A glutamine of the flagellar protein FlgN from Bacillaceae stood midway along the binding site, offering hydrogen bonds on a helical surface rich in leucine, isoleucine and valine. FlgN was the target for a 79-residue minibinder. All structures and binding outcomes described here were computed by a predictive model, and none was measured.

Target sequence: MKSEKLIDTLNKLLALHQSLHKLGTQKTEVIKKGDIEALSSILKDENKHVMAINKLEEERKQQVMRLVSGHAIKGDEPTLTDVIEGLSSEEADKLVSLRDQLYTQLEELKSINTLNQELVYSSLQFVNYSLDLLMPRTQNMNYNKPTNKGQAEPVKRSVFDSKA

Starting binder sequence: ERERERRRREIEELAEEAKKIAKKNKDMKPEIERFFDLISLLASSGDPETALLFLLFIVASFATSSVTEEAMESLDVRR

Here is the predicted structure of the unmutated complex.
């Protein structure tokens, strides 16, 4: 079949994204615990998956280009949908199924990524507010603030404020 | 002492990686930049473990975002 290599590549991509979703779920619990060593291990595993995905995505792009009857695709690169439109109904049905499965998995992965990002932002905001109570940020900002105003000659503004 | 210095180097390396990620993910850039000031304050005010933890959180939270967005665009451009 003309699309056999593409189907194989998409199956590998699907498996890698499923594994990334599992790592993302584990990451949520590790973030809650504040376990630096476990989080570092998850990051290393994620980077290995990203490297494998990037390699497979390059292979997929080349396979898509060979299957499309021309490079006269408007805009950007040809897509999986462009390939599907040019195939027999049997090959097209298989690719549509894989596209739909991969898209669903990517949406789930995007959802877990968003959750983990929100958890990190909430943790940082809490620490920031706690530090403001113990070490007021206005005092720290004043130590850093005058340098830029002096460089841009905001001394004129300070003199104006004194007149007020 | 050598452990503190290694920890500081780790913080610097992760901060640079987190800044690269923020550049790639412009939608999240303002939030990440404000957090870098906080993380730097934590590292300089005597809590480098917490600074390292949050830098690692940021890097790990965005590690797969770019590849996920690119993959979705490859599947869904036909509309």
């Amino acid at each position: 079949m003309k699309s056999e290599k593409l189907i194989d590549t998409l199956n590998k991509l699907l498996a890698l994204h499923q594994s990334l979703h599992k790592l993302g779920t584990q990451k949520t619990e590790v973030i809650k615990k504040g376990d630096i060593e476990a989080l570092s291990s998850i990051l290393k595993d994620e980077n290995k998956h990203v490297m494998a995905i990037n390699k497979l995505e390059e292979e997929r792009k080349q396979q898509v280009m060979r299957l499309v009857s021309g490079h006269a695709i408007k805009g950007d690169e040809p897509t999986l949908t462009d390939v599907i439109e040019g195939l027999s109904s049997e090959e097209a049905d298989k690719l549509v199924s894989l596209r739909d499965q991969l898209y669903t998995q990517l949406e789930e992965l995007k959802s877990i990524n968003t959750l983990n990002q929100e958890l990190v932002y909430s943790s940082l905001q809490f620490v920031n507010y706690s530090l403001d109570l113990l070490m007021p940020r206005t005092q720290n900002m004043n130590y850093n603030k005058p340098t830029n105003k002096g460089q841009a000659e905001p001394v004129k503004r300070s003199v104006f404020d004194s007149k007020a | 002492e050598r452990e503190r210095e290694r920890r500081r180097r780790e913080i610097e390396e992760l901060a640079e990686e987190a800044k690269k990620i923020a550049k790639k993910n412009k939608d999240m850039k303002p939030e990440i930049e404000r957090f870098f000031d906080l993380i730097s304050l934590l590292a300089s005010s005597g809590d480098p473990e917490t600074a390292l933890l949050f830098l690692l959180f940021i890097v790990a939270s965005f590690a797969t975002s770019s590849v996920t967005e690119e993959a979705m665009e490859s599947l869904d451009v036909r509309r």

Helix 3 of the binder ran along the site, from target I36 past that glutamine, Q117, to Y103, while helix 2 covered the target from Y121 to L131. Each variant carried one substitution in the binder and was compared with the working design, the best sequence up to that point.

Versus the starting design, the A60R variant was predicted to be the weaker binder. In helix 3, A60 had rested against target K27, L39 and L43, with a backbone hydrogen bond to K27. The arginine variant could not be placed reliably, so its contacts were unknown, but a long, charged side chain plausibly suited this leucine-lined spot poorly. Alanine was retained.

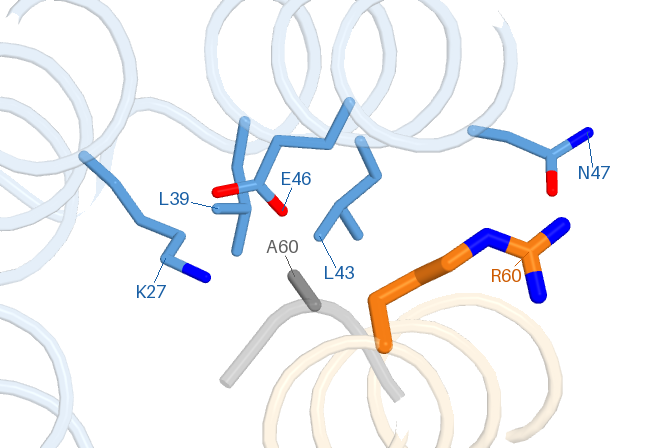
A60R, with the old side chain in gray, the new one in orange, and target K27, L39, L43, E46 and N47 in blue. The close-ups each come from a single predicted structure, whose polar contacts are dashed; the text follows the consensus of the predictions, so the two can differ.

The F35P variant was expected to keep roughly the affinity of the working design. F35, in helix 2, had lain against target Y121, L124 and Q125, and no dependable pose emerged with proline. Because proline removes the aromatic ring and tends to disrupt helices, the neutral result had no evident structural explanation. The substitution was not adopted.

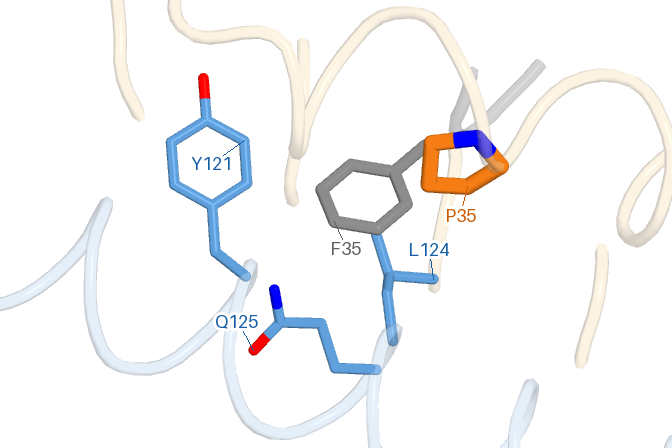
F35P laid onto the earlier design's pose, beside target Y121, L124 and Q125.

In the modelled complex, the L41F variant bound more favorably than the working design. Neither leucine nor phenylalanine touched the target consistently from this helix 2 position, and the hydrogen bond from binder S74 to target R60 disappeared. The contacts therefore did not account for the gain. L41F was carried forward.

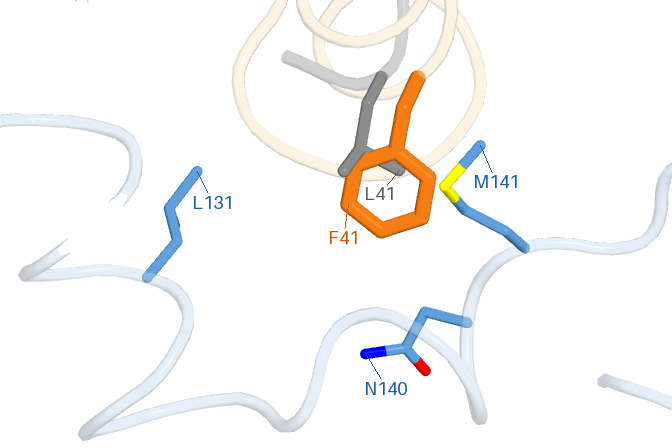
L41F with target L131, N140 and M141.

Predicted binding after A71L was sharply reduced. A71, in helix 3, had sat against target L106, whereas the leucine variant had no trustworthy placement. One possible reading was that the helix approached the target too closely here to accommodate much more than a methyl group. The working design kept A71.

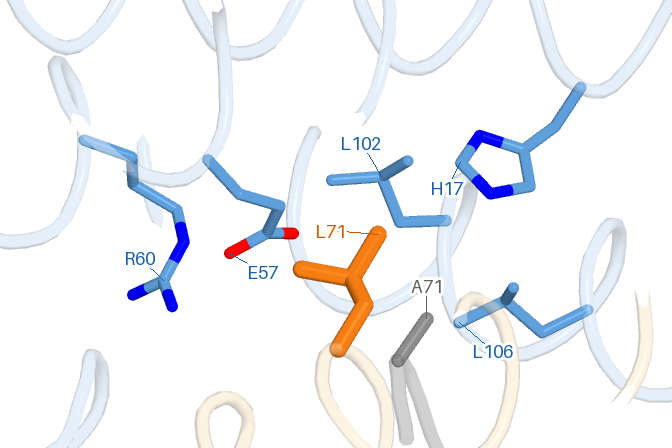
A71L with target H17, E57, R60, L102 and L106.

L75F gave what was likely, by computation, a far poorer binder than the working design. Near the end of helix 3, L75 had contacted target R99, L102 and Y103. The pose with phenylalanine was too uncertain to show why one hydrophobic side chain fared so much worse than another, and the substitution was discarded.

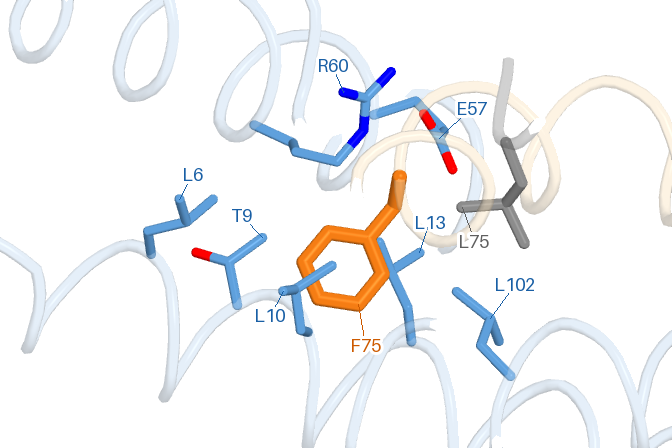
L75F laid onto the earlier design's pose, with target residues including L10, L13, E57, R60 and L102.

With F57I, predicted binding went up. Isoleucine at this helix 3 position met the same target residues as phenylalanine had, I31, L39 and V120, and binder L52 gained a contact with target I36. The smaller, branched side chain may have fitted this aliphatic patch better and let the neighboring part of the helix settle. F57I joined L41F in the working design.

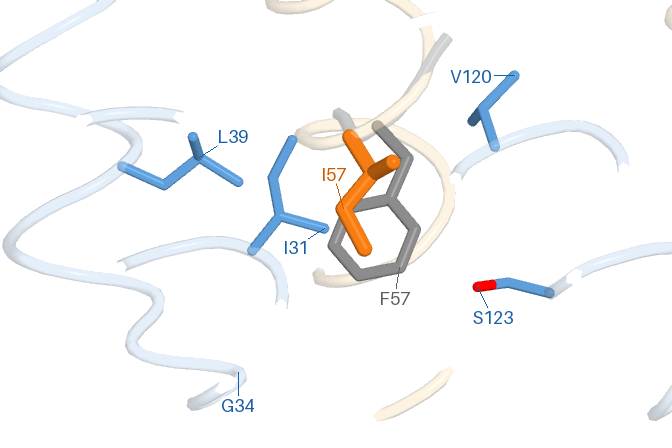
F57I with target I31, G34, L39, V120 and S123.

Compared with the working design, the M28L variant was modelled as probably the weaker binder. M28, in helix 2, had leaned on target Y121. Leucine only grazed that ring, and binder E31 lost its contact with it too, suggesting that the longer, more flexible methionine reached the tyrosine more easily. M28 stayed.

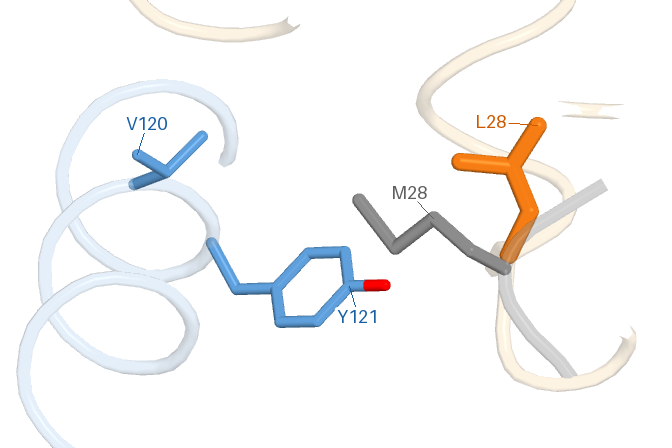
M28L with target V120 and Y121.

The L38Q variant was predicted to gain affinity for the target. In helix 2, L38 had touched target V127 and L131; glutamine kept L131, reached M135 and formed a hydrogen bond to D132. Elsewhere, binder E31 met target Q125, binder L42 met target L131, and binder F35 gained a backbone hydrogen bond to target N128. Glutamine seemed to suit this mixed surface, its methylene groups providing packing and its amide a partner for the aspartate. L38Q was carried forward.

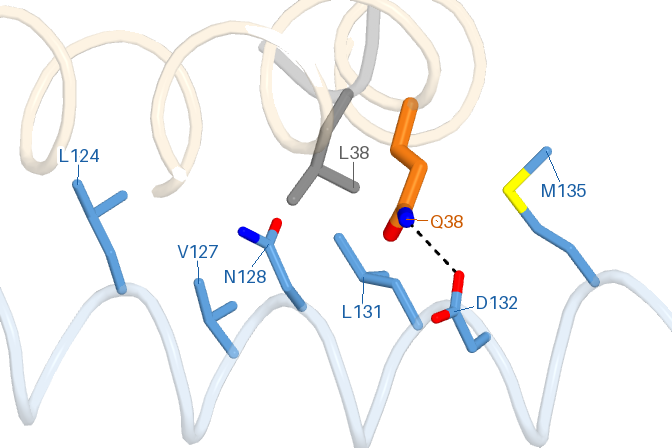
L38Q with target L124, V127, N128, L131, D132 and M135.

In the computed complex, the T64I variant bound about as favorably as the working design. T64, in the middle of helix 3, had contacted target L20 and E46 and hydrogen-bonded to N113. Isoleucine kept L20 and E46 and exchanged the hydrogen bond for packing against L109 and N113. The binder also shifted, rearranging the contacts of helix 2. Added nonpolar contact may have offset the lost bond, and threonine was retained.

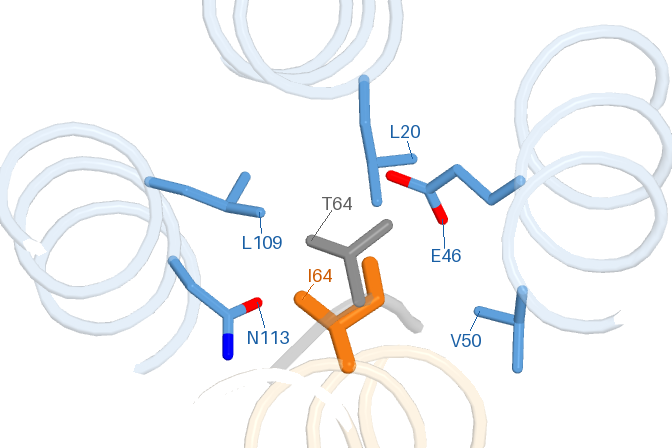
T64I with target L20, E46, V50, L109 and N113.

Modelled binding after S74R appeared essentially unchanged. S74, late in helix 3, was hydrogen-bonded to target R60 in the working design. Arginine instead lay along target R60 and K61, bringing positive charges together, and the repulsion perhaps cancelled any benefit of the added contact. The substitution was set aside.

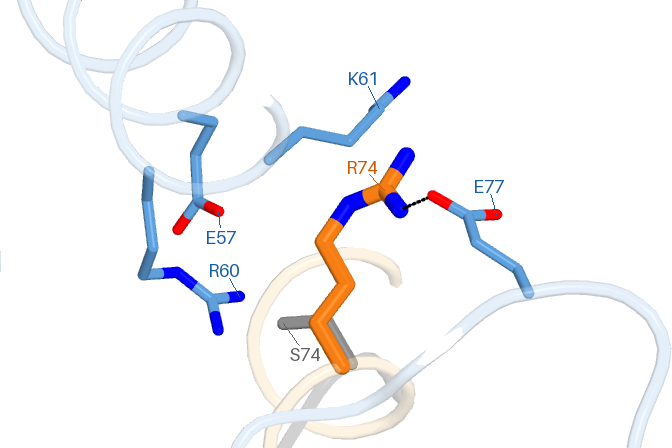
S74R with target E57, R60, K61 and E77.

L42I yielded a binder expected to be far poorer than the working design. Both isomers touched target L131 from helix 2, so the local contact did not explain the loss. Farther along the helix, binder M28 lost target V120 and Y121, and binder K29 and I32 took over from M28 and E31 at the tyrosine. Branching close to the backbone may have altered how the helix sat. L42 was kept.

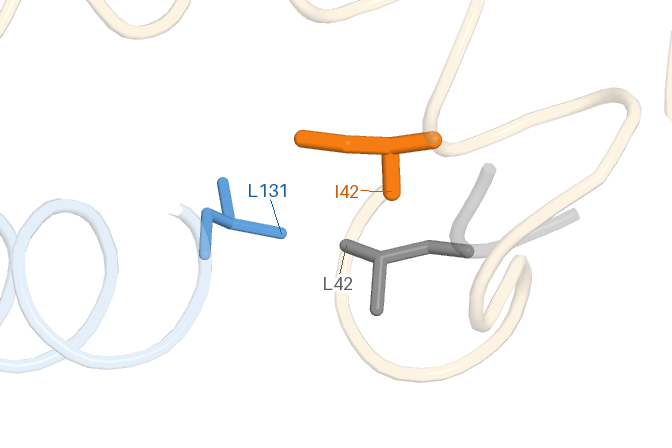
L42I with target L131.

With M28Q, predicted binding fell steeply. Methionine had covered target V120 and Y121, whereas glutamine made no lasting contact. The pose shifted, and binder E31 came away from target Y121, L124 and Q125. Together with M28L, this suggested that the position needed both reach and nonpolar character. The working design was unchanged.

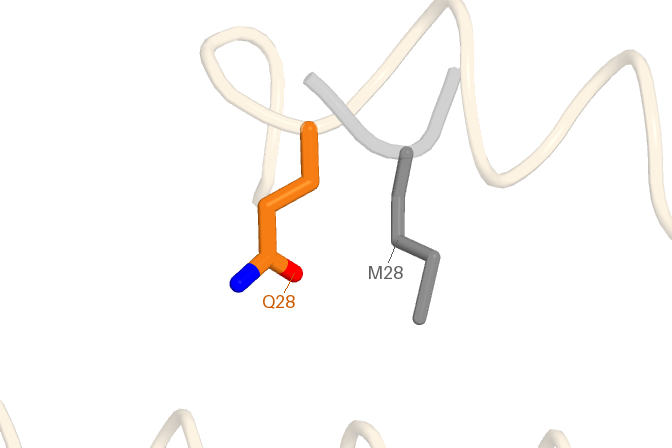
M28Q, with the old binder laid onto the new pose and no target residue near enough to be drawn.

Versus the working design, the L75Y variant was predicted to be the stronger binder. L75 by then touched only target L102. Tyrosine packed among target L10, R60, L80, R99, L102, Y103 and L106 and formed hydrogen bonds to E57 and R60, while binder D76 replaced V77 against target Y103. Since phenylalanine had fared badly here, the hydroxyl probably mattered, giving the ring a way to engage the charged residues beside this leucine-rich pocket. The comparison was imperfect, because the two substitutions were made in different working designs. L75Y was carried forward.

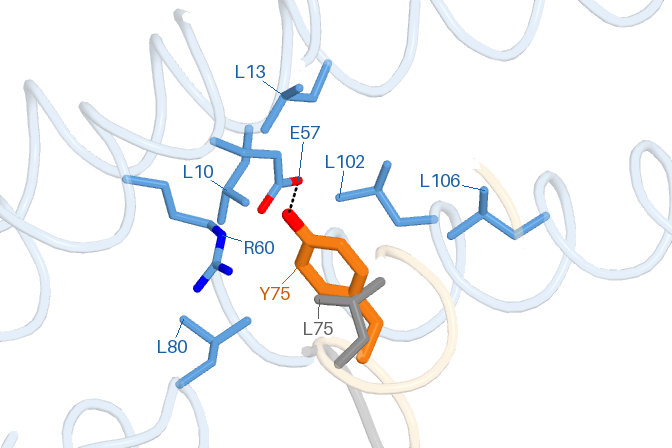
L75Y with target L10, L13, E57, R60, L80, L102 and L106.

The S61L variant was expected to lose a great deal of affinity. S61, in helix 3, had contacted target Q117 and V120, with a backbone hydrogen bond to Q117. Leucine added a contact with target N116 but lost that bond, and binder M28, E31 and L52 parted from target Y121, L124 and I36, respectively. Extra bulk at the center of the site may have disturbed the seating of both helices. Serine was retained.

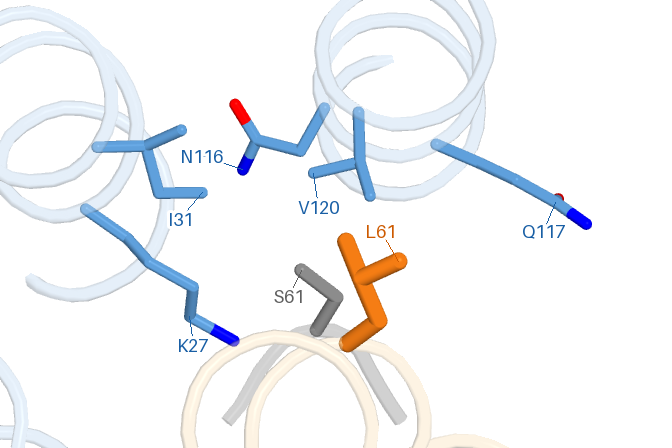
S61L with target K27, I31, N116, Q117 and V120.

When M28Q was modelled again, now alongside Y75, the variant bound less favorably than the working design. Glutamine again failed to hold target V120 and Y121, and binder E31 lost its interactions with target L124, Q125 and the backbone hydrogen bond to N128. New contacts, including binder K29 against target Y121 and a hydrogen bond from binder Q38 to target N128, apparently did not compensate. Methionine remained.

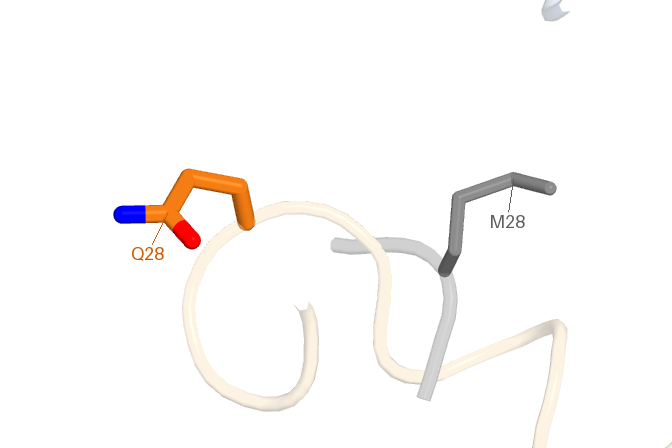
M28Q in the Y75 background, with the old binder laid onto the new pose and no target residue within drawing distance.

Computed binding after A63L was greatly reduced. A63, in helix 3, had touched target E46, and leucine extended to N47 as well. Helix 2 rearranged its contacts, with binder M28 leaving target Y121 and binder E31 losing its hydrogen bond to target N128. A bulky hydrocarbon against these polar residues plausibly gained little while unsettling the fit elsewhere. The substitution was discarded.

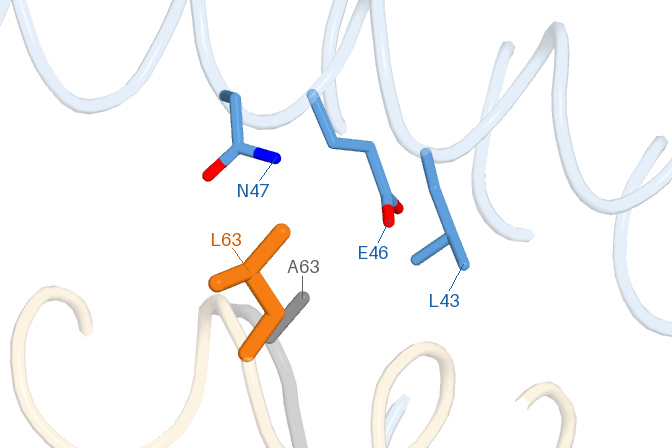
A63L with target L43, E46 and N47.

The best design overall combined L38Q, L41F, F57I and L75Y. It was predicted to bind far better than the starting design, and its interface was modelled with confidence.

Final binder sequence: ERERERRRREIEELAEEAKKIAKKNKDMKPEIERFFDQISFLASSGDPETALLFLLIIVASFATSSVTEEAMESYDVRR

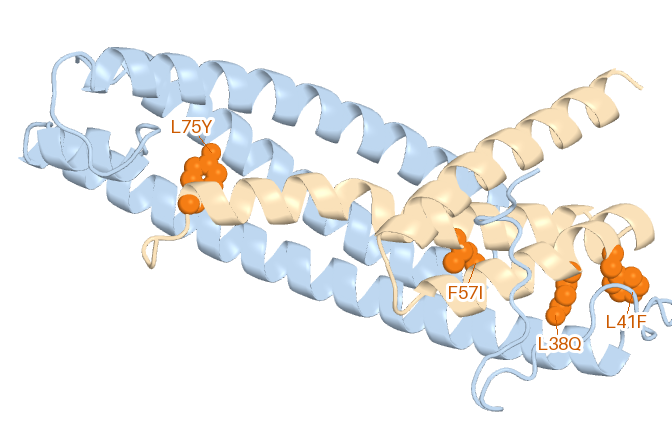
The whole final complex, with the target in pale blue, the binder in pale orange and the side chains that differ from the start as orange spheres.

Taken together, the predictions favored a long helix 3 with aliphatic side chains at binder positions 52, 53, 56 and 57, facing the patch around target I31, I36 and L39. At its other end they favored tyrosine at 75, which combined packing among target leucines with hydrogen bonds to E57 and R60. Between these regions they favored small residues at 60, 61, 63 and 71, where every enlargement tried lowered predicted binding. Binder T64, S65 and E69 supplied polar partners for target N113, Q117 and K110, although isoleucine did about as well at 64 and the other two were never varied.

On helix 2, the predictions favored methionine at 28 against target V120 and Y121, glutamine at 38 and leucine at 42 near target L131, and phenylalanine at 41. In the final model F41 reached target M135 and P136, and target D132 paired with binder R34 instead of Q38, so the glutamine's advantage could not be assigned securely to its hydrogen bond. Proline at 35 and arginine at 74 brought no predicted benefit. The changes the predictions advised against were added bulk at the small positions of helix 3, leucine or glutamine at 28, isoleucine at 42 and phenylalanine at 75.